Interviewer: How does a binder grip a surface where greasy side chains lie among charged ones? Burying the first kind pays, while stripping water from the second can be costly. That is the problem at this site on the CRISPR-associated exonuclease Cas4 from Treponema.

The target, possibly one domain of the protein: MYSESDYLLLSGLQHLRFCPRQCALIHIEQQWSENFFTAAGRVQHEKVHGNMAESRKTVKTERNLKIASALLGITGCTDAVEFYSDGKIIPVEYKHGKPKENTCDEVQLCAQVICLEEMLCRTIDEGALFYFKIRRRILIPITDELRKETIELAERFHRFVSDGKTPAAVYSKKCESCSFIDECFPESAGKNKSAVDYIRRRLRQGVSALDE

The starting nanobody: EVQLVESGGGLVQPGGSLRLSCAASGRISDIFVMAWYRQAPGKGRELVAGIIVDDIPTYADSVKGRFTISRDNAKNTLYLQMNSLRPEDTAVYYCAANEGLPDGLPISSPGAYDYWGQGTLVTVSS

Predicted structure:
Amino acid sequence: MYSESDYLLLSGLQHLRFCPRQCALIHIEQQWSENFFTAAGRVQHEKVHGNMAESRKTVKTERNLKIASALLGITGCTDAVEFYSDGKIIPVEYKHGKPKENTCDEVQLCAQVICLEEMLCRTIDEGALFYFKIRRRILIPITDELRKETIELAERFHRFVSDGKTPAAVYSKKCESCSFIDECFPESAGKNKSAVDYIRRRLRQGVSALDE
Amino acid sequence: EVQLVESGGGLVQPGGSLRLSCAASGRISDIFVMAWYRQAPGKGRELVAGIIVDDIPTYADSVKGRFTISRDNAKNTLYLQMNSLRPEDTAVYYCAANEGLPDGLPISSPGAYDYWGQGTLVTVSS
């Protein structure tokens, strides 16, 4: 559907779902991620044997896989993808915070699933979210409804970026947890900030790129 | 470095069977994906079947139920069992492999693979 030159970062789906202005600051004005996970390690080739019924589900885990979807027009990187001996493939997205009340995390995971399905030519019906703060792994069924929501959000993200407009700041409760509150100045609602000024400032600050 | 050598091609009647083999040598413990591709005259290479992490198969829709991919890790050999062969299965069949997942490229893209065999011809006479 999309050509590779039009691909956007997968993380933008989650950001757009959270706050359009945050998404614009990151993906239109090229304000890059401030939260990096250290890669967990190397590809593990060994199957684990000796576990009871769980070793029937021997797991190989690939980490930091570069992924893309022509359908969604996105590219990104997975945290981990688990490959089971019964043929199941389960991507695992690791989150520092707690489960959110909206579908931000589920859409991000579903986008990773769609990428992997295209890449591996297999249907993937489940993914997992792991929340470090509560040390809990939650299996997420990849339903037709979630797929539809994810596809629609990807289309909206492409139109949003193509429009190139940064929404005005509007304060709400979620701004208190936003990493961009100091750049956004939501108490100054109703004024748009120049994208050129913001990009120039960030480049001078030497903010590291997400995929480096 | 990985080297791949295909064998088992030949002439077969429609409805018949063939088994292709691909012997792998070199640093094969690092191989993440192996695949069979085919190229009919005047056409591009297309994925027939792939095997991920040694035991998770996938198939092109045109061969599902007729072809079976498998790998013998002790012999470092990839197999393609081809049953119920049809004239449209006539092609040069190639073995391909890669050490990791390509940067967002699907396993159905020939560009995803660094290592290729020389191919083996399968002819299904009508």
């Amino acid at each position: 559907m999309y050509s590779e030159s039009d691909y956007l970062l997968l993380s933008g789906l989650q950001h757009l779902r959270f706050c359009p202005r945050q998404c614009a600051l990151i993906h239109i004005e090229q304000q890059w991620s401030e939260n990096f996970f250290t890669a967990a390690g190397r590809v593990q080739h060994e199957k684990v044997h000796g576990n009871m019924a769980e070793s029937r589900k021997t797991v190989k885990t690939e980490r930091n896989l570069k992924i893309a979807s022509a359908l969604l027009g996105i590219t990104g990187c997975t945290d981990a993808v688990e490959f089971y001996s019964d043929g199941k493939i389960i991507p695992v997205e690791y989150k520092h915070g707690k489960p959110k009340e909206n579908t931000c995390d589920e859409v991000q995971l579903c986008a990773q699933v769609i990428c992997l399905e295209e890449m591996l030519c297999r249907t993937i019906d489940e993914g997992a979210l792991f929340y470090f703060k509560i040390r809990r792994r939650i299996l997420i069924p990849i339903t037709d409804e979630l797929r539809k929501e994810t596809i629609e959000l990807a289309e909206r993200f492409h139109r949003f970026v193509s429009d190139g407009k940064t929404p005005a700041a509007v304060y709400s409760k979620k701004c208190e947890s936003c990493s961009f509150i100091d750049e956004c100045f939501p108490e100054s609602a109703g004024k748009n900030k120049s994208a050129v000024d913001y990009i120039r400032r960030r480049l001078r600050q030497g903010v590291s790129a997400l995929d480096e | 470095e990985v080297q791949l050598v295909e064998s088992g091609g030949g002439l077969v009647q429609p409805g018949g069977s063939l088994r292709l083999s691909c012997a792998a040598s070199g640093r094969i413990s690092d191989i993440f994906v192996m695949a069979w591709y085919r190229q009919a005259p005047g056409k591009g290479r297309e994925l027939v079947a792939g095997i991920i992490v040694d035991d998770i198969p996938t198939y092109a829709d045109s061969v599902k139920g007729r072809f079976t991919i498998s790998r013998d890790n002790a012999k470092n050999t990839l197999y393609l069992q081809m049953n119920s062969l049809r004239p449209e299965d006539t092609a040069v069949y190639y073995c391909a492999a890669n050490e990791g997942l390509p940067d967002g490229l699907p396993i159905s893209s020939p560009g995803a693979y660094d290592y290729w065999g020389q191919g083996t011809l399968v002819t299904v006479s009508s």

Designer: Every structure and outcome here is predicted, and none rests on a binding measurement. Numbering runs sequentially along each chain, with no antibody scheme. All mutations are in the nanobody, and I mark the target's residues as such.

Interviewer: What do L101R and I107L do in CDR3?

Designer: Predicted affinity falls sharply, so the starting design stays. L101 originally rests on target L65, while I107 touches target M119, L120 and C121 and shares a backbone hydrogen bond with that methionine. The variant has no reliable placement. A charge beside leucine could be responsible, as could the altered branching at 107.

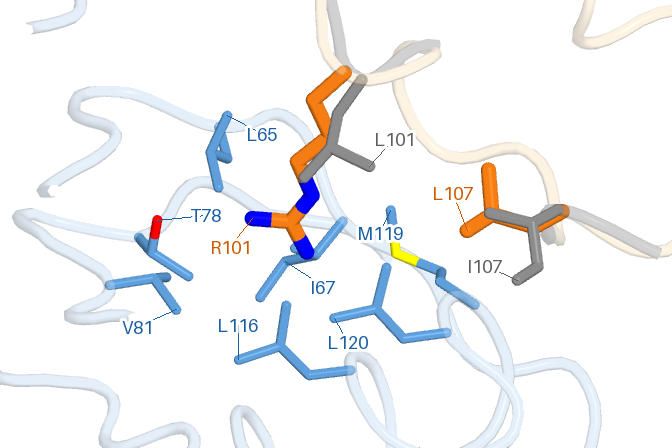
L101R and I107L overlaid on the earlier pose near target L65, M119 and L120, with old side chains gray, new ones orange and target residues blue. Throughout, dashed lines are the polar contacts of just the one model drawn; the text follows the consensus of the predictions, so the two can differ.

Interviewer: And V53I with P102K?

Designer: Predicted binding is improved, making this the best design so far. In CDR2, V53 contacts target K60 and F83. The longer isoleucine also reaches target E62, though a backbone hydrogen bond to target K60 disappears. In CDR3, P102 only grazes the target, and lysine finds no lasting partner. Elsewhere, L101 gains target L120 and I107 loses target C121. Fuller packing at 53 may help, but neither mutation is isolated.

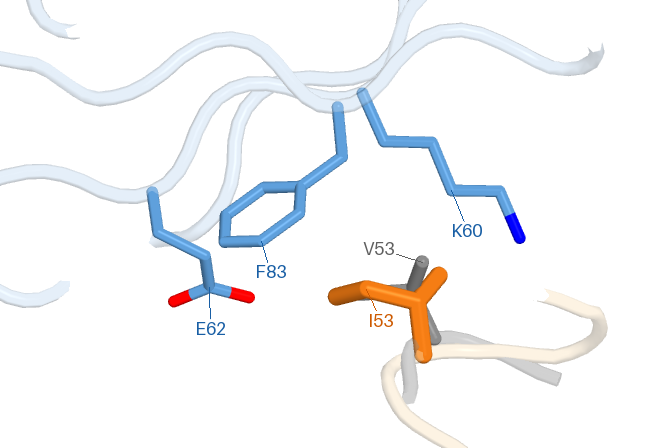
V53I beside target K60, E62 and F83.

Interviewer: From there, what about I53L, I56L and P106N?

Designer: That ranks far worse and is dropped. Beforehand, I53 covers its patch, I56 in CDR2 nestles among target F83, G87, I89 and R122, and P106 in CDR3 meets target M119. No dependable binding geometry remains. Leucine matches isoleucine's size but branches differently, so shape may matter, as may asparagine's polarity.

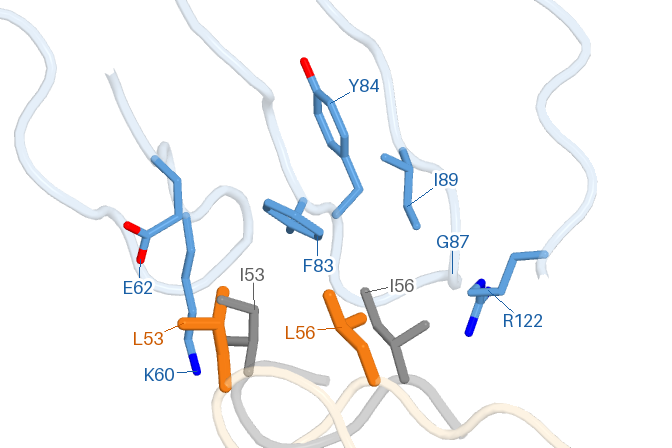
I56L and I53L near target K60, E62, F83 and I89.

Interviewer: How do I56N and I107L fare?

Designer: They are predicted to destabilize the complex greatly, and the new contacts are uncertain. Asparagine puts a polar amide where isoleucine meets the nonpolar target F83 and I89, probably a poor trade. I107L also reshapes a side chain lying against target L120.

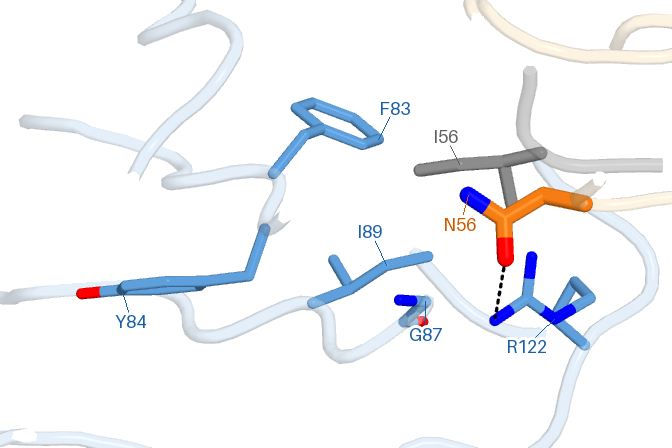
I56N among target F83, G87, I89 and R122.

Interviewer: What about F32M, I53V and G104V?

Designer: Predicted binding is essentially unchanged, so none is kept. In CDR1, F32 touches target E62, F83 and L120, whereas methionine touches target L65 and F83. V53 gives up target E62. In CDR3, valine settles against target K66, I67, A68 and M119, which G104 merely brushes. Gains and losses may cancel.

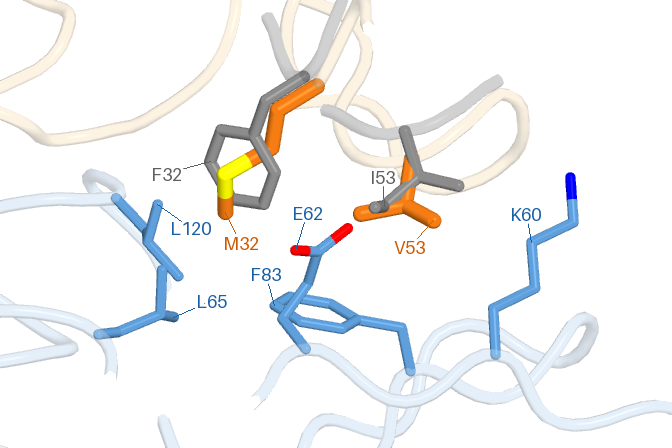
F32M and I53V near target E62, L65, F83 and L120.

Interviewer: Suppose I56Y accompanies I107L.

Designer: The predicted effect is strongly negative, with no clear docking arrangement. Tyrosine may be too bulky for the niche I56 fills beside target F83 and I89, although I107L again confounds the reading.

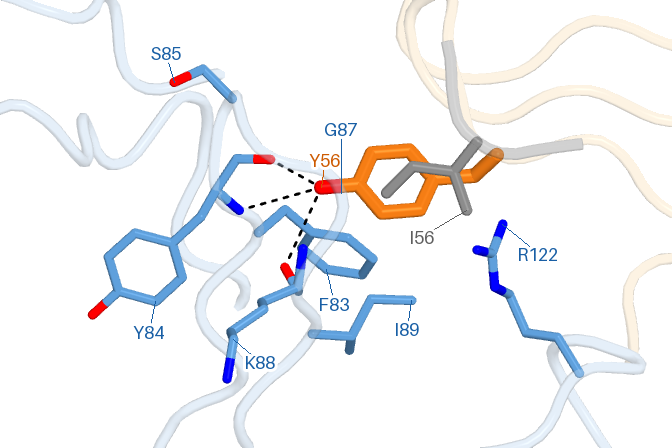
I56Y beside target F83, G87, I89 and R122.

Interviewer: And T58H with L105F?

Designer: Predicted binding is greatly reduced. T58 in CDR2 hydrogen bonds to the backbone of target C121 and leans on it and target R122. L105 in CDR3 only skims target E4 and M119. The variant cannot be placed with confidence. Perhaps a histidine ring cannot stand in for threonine's compact hydroxyl, or the phenylalanine crowds its loop.

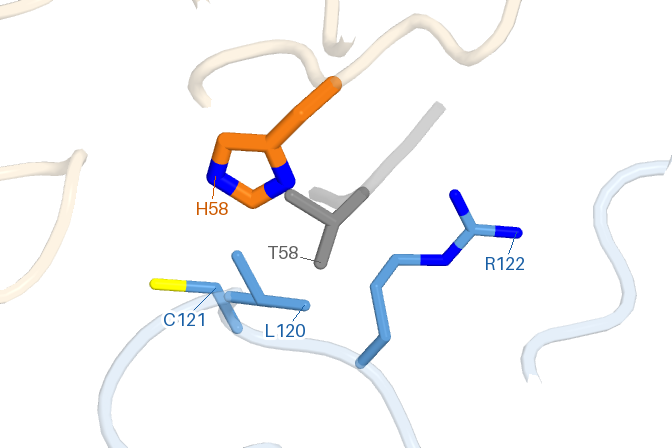
T58H near target L120, C121 and R122.

Interviewer: What happens with N98I and G104P in CDR3?

Designer: Predicted affinity rises, and both join the best design so far. Position 98 has no steady target contact before or after. Proline turns glycine's faint touch into packing against target K66, I67, A68 and M119, and may stiffen the loop. The pair wins even though T58 loses packing against target C121, and L101 against target M119 and L120. An indirect contribution from I98 remains possible.

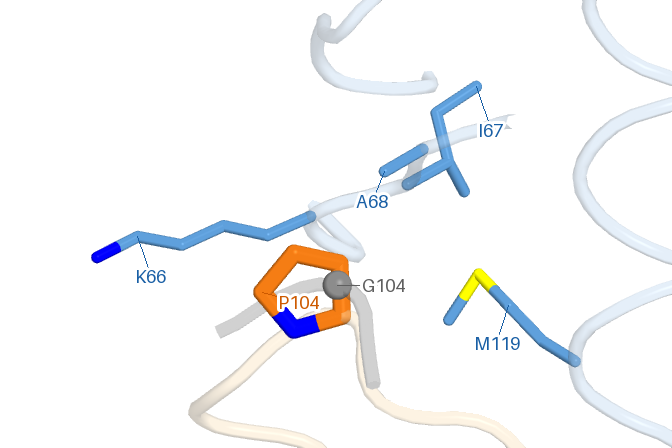
G104P beside target K66, I67, A68 and M119.

Interviewer: How about P104F and I107W?

Designer: The variant ranks much worse and lacks a trustworthy pose. Both original residues sit at target M119, with I107 bonded to its backbone. Large aromatic rings might prevent so close an approach.

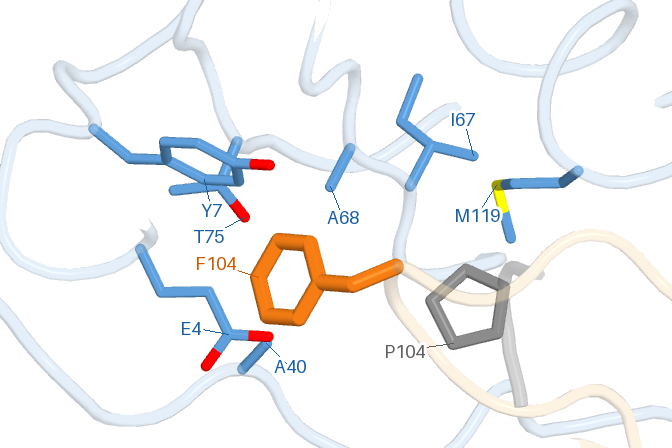
P104F near target E4, I67, A68 and M119.

Interviewer: And D30E with I52R?

Designer: Predicted affinity falls steeply, leaving the new contacts unresolved. D30 in CDR1 has no regular target partner, but I52 in CDR2 lies against target F83 and L120. Putting a charge on that greasy patch is the likelier cause.

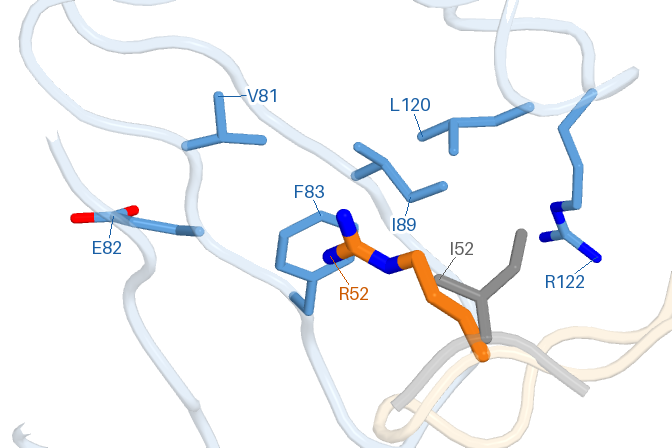
I52R overlaid on the earlier pose near target F83, I89, L120 and R122.

Interviewer: What do D30S, L101P and P104G give?

Designer: A large negative predicted effect. Position 30 stays out of contact, proline at 101 still meets target L65, and P106 gains target M119. Glycine at 104, however, hardly reaches the surface that proline covers. That loss plausibly matters, though L101P may also strain the loop.

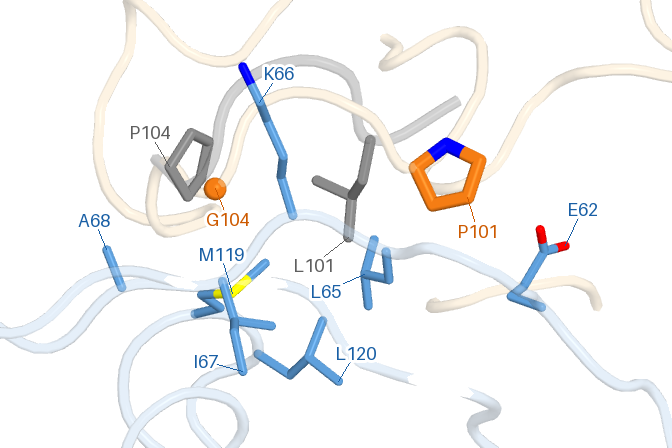
P104G and L101P near target L65, K66, I67, A68 and M119.

Interviewer: Consider I53K with P106W.

Designer: Predicted binding is severely reduced, and no convincing pose emerges. I53 lies across target K60, E62 and F83. Lysine could pair with the glutamate, but might be repelled by the target's lysine. Tryptophan meanwhile adds bulk where P106 just brushes target E118 and M119.

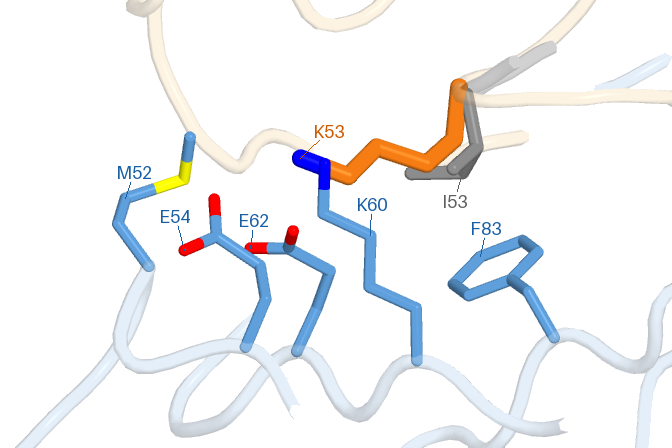
I53K overlaid on the earlier pose near target K60, E62 and F83.

Interviewer: What about D54E, G100R and S109N?

Designer: Together they are predicted to stabilize the complex, and all enter the best design so far. In CDR2, D54 forms a salt bridge with target K60 in the starting design but by now scarcely reaches it. Glutamate, one carbon longer, makes that bridge again. In CDR3, position 100 goes from no steady contact to grazing target E62, while 109 still has none. The bridge is the most visible explanation, though it is not isolated.

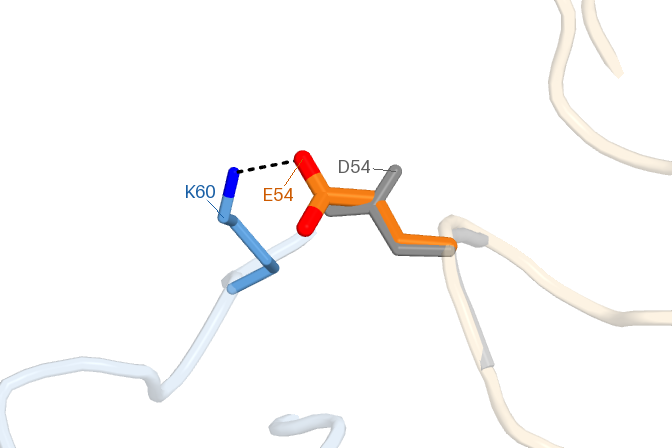
D54E beside target K60.

Interviewer: And I56V with S108T?

Designer: This ranks worse and is not kept. The shorter valine retains target F83, G87 and I89 but loses target R122. In CDR3, threonine firms up serine's light contact with target C121, and F32 gains target L65. Those additions apparently fail to offset the shorter reach at 56.

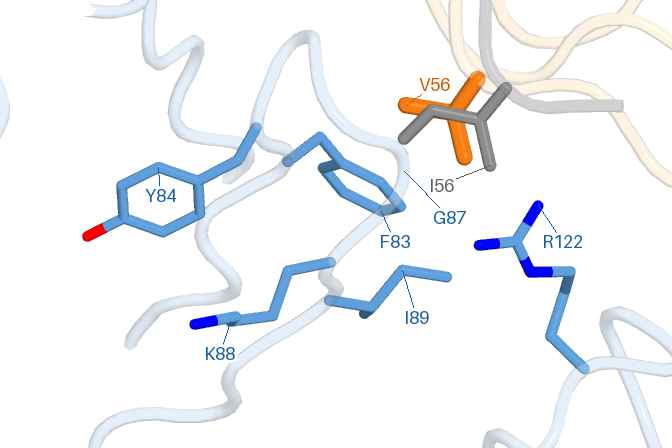
I56V among target F83, G87, I89 and R122.

Interviewer: How do K102D and P104G do?

Designer: Predicted affinity falls a long way. Aspartate loses K102's faint contact with target K66, despite the complementary charge. Glycine gives up proline's packing against target I67, A68 and M119. Both variants that restore this glycine fare badly, which suggests the proline matters.

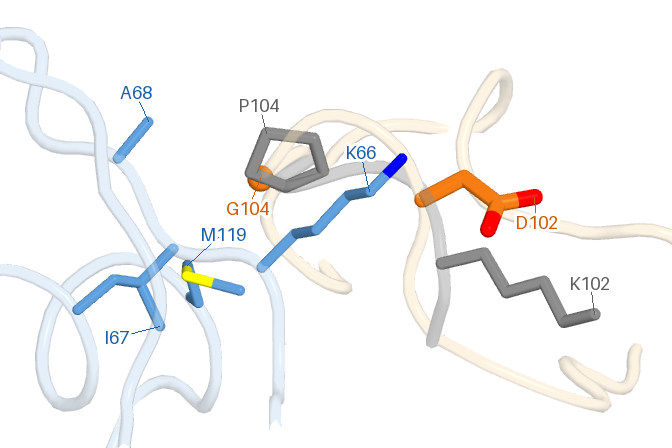
P104G and K102D near target K66, I67, A68 and M119.

Interviewer: What of F32W and I56E?

Designer: They are predicted to destabilize the complex severely, with no credible placement. Tryptophan may overfill F32's space against target E62, F83 and L120. Glutamate brings charge into I56's largely nonpolar niche, which nearby target R122 may not compensate for.

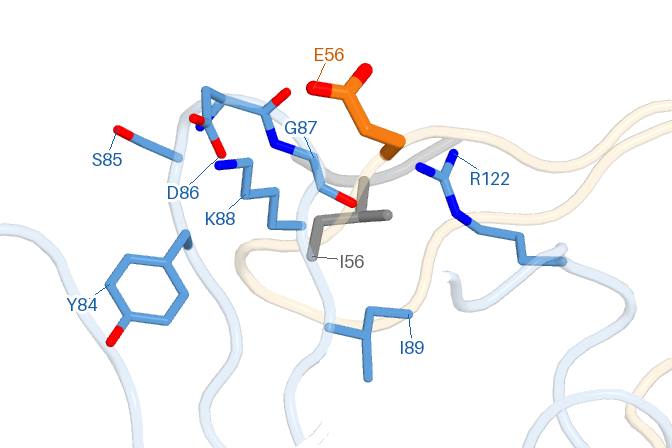
I56E overlaid on the earlier pose near target G87, I89 and R122.

Interviewer: And I56L with I107F?

Designer: The pair ranks far worse, and its contacts cannot be assigned. Both replacements are hydrophobic, so greasiness alone seems insufficient. Isoleucine's shape may be needed against target F83 and I89 at 56, against target L120 at 107, or both.

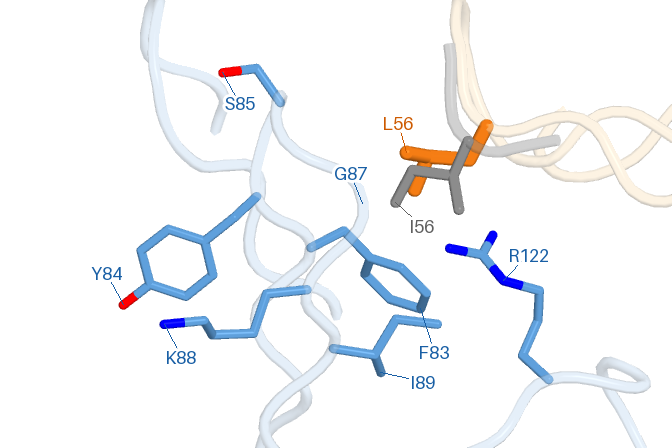
I56L near target F83, G87, I89 and R122.

Interviewer: Which design is best overall?

Designer: The one carrying V53I, D54E, N98I, G100R, P102K, G104P and S109N. It ranks far better than the start, with a confidently predicted interface.

Its sequence: EVQLVESGGGLVQPGGSLRLSCAASGRISDIFVMAWYRQAPGKGRELVAGIIIEDIPTYADSVKGRFTISRDNAKNTLYLQMNSLRPEDTAVYYCAAIERLKDPLPISNPGAYDYWGQGTLVTVSS

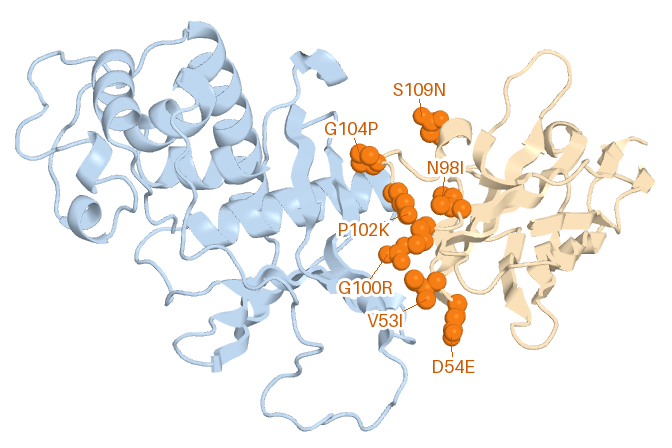
The whole final complex, with the target pale blue, the binder pale orange and side chains that differ from the start as orange spheres.

Interviewer: So what does this target want from a binder?

Designer: The predictions favor closely fitted hydrophobic side chains, with F32, I52, I53 and I56 gathered around target F83. In CDR3, they favor L101, P104 and P106 around target M119, and I107 bonded to its backbone while resting on target L120. Polar links complete the interface: E54 reaches target K60, T58 bonds to the backbone of target C121, and the backbone of P57 bonds to target R122.

They disfavor charged or polar residues in the nonpolar patches, larger aromatic rings at fitted positions, and glycine at 104. Every variant replacing I56 or I107 ranks worse, even with leucine. Because the mutations always come in combination, these preferences for individual positions remain inferences.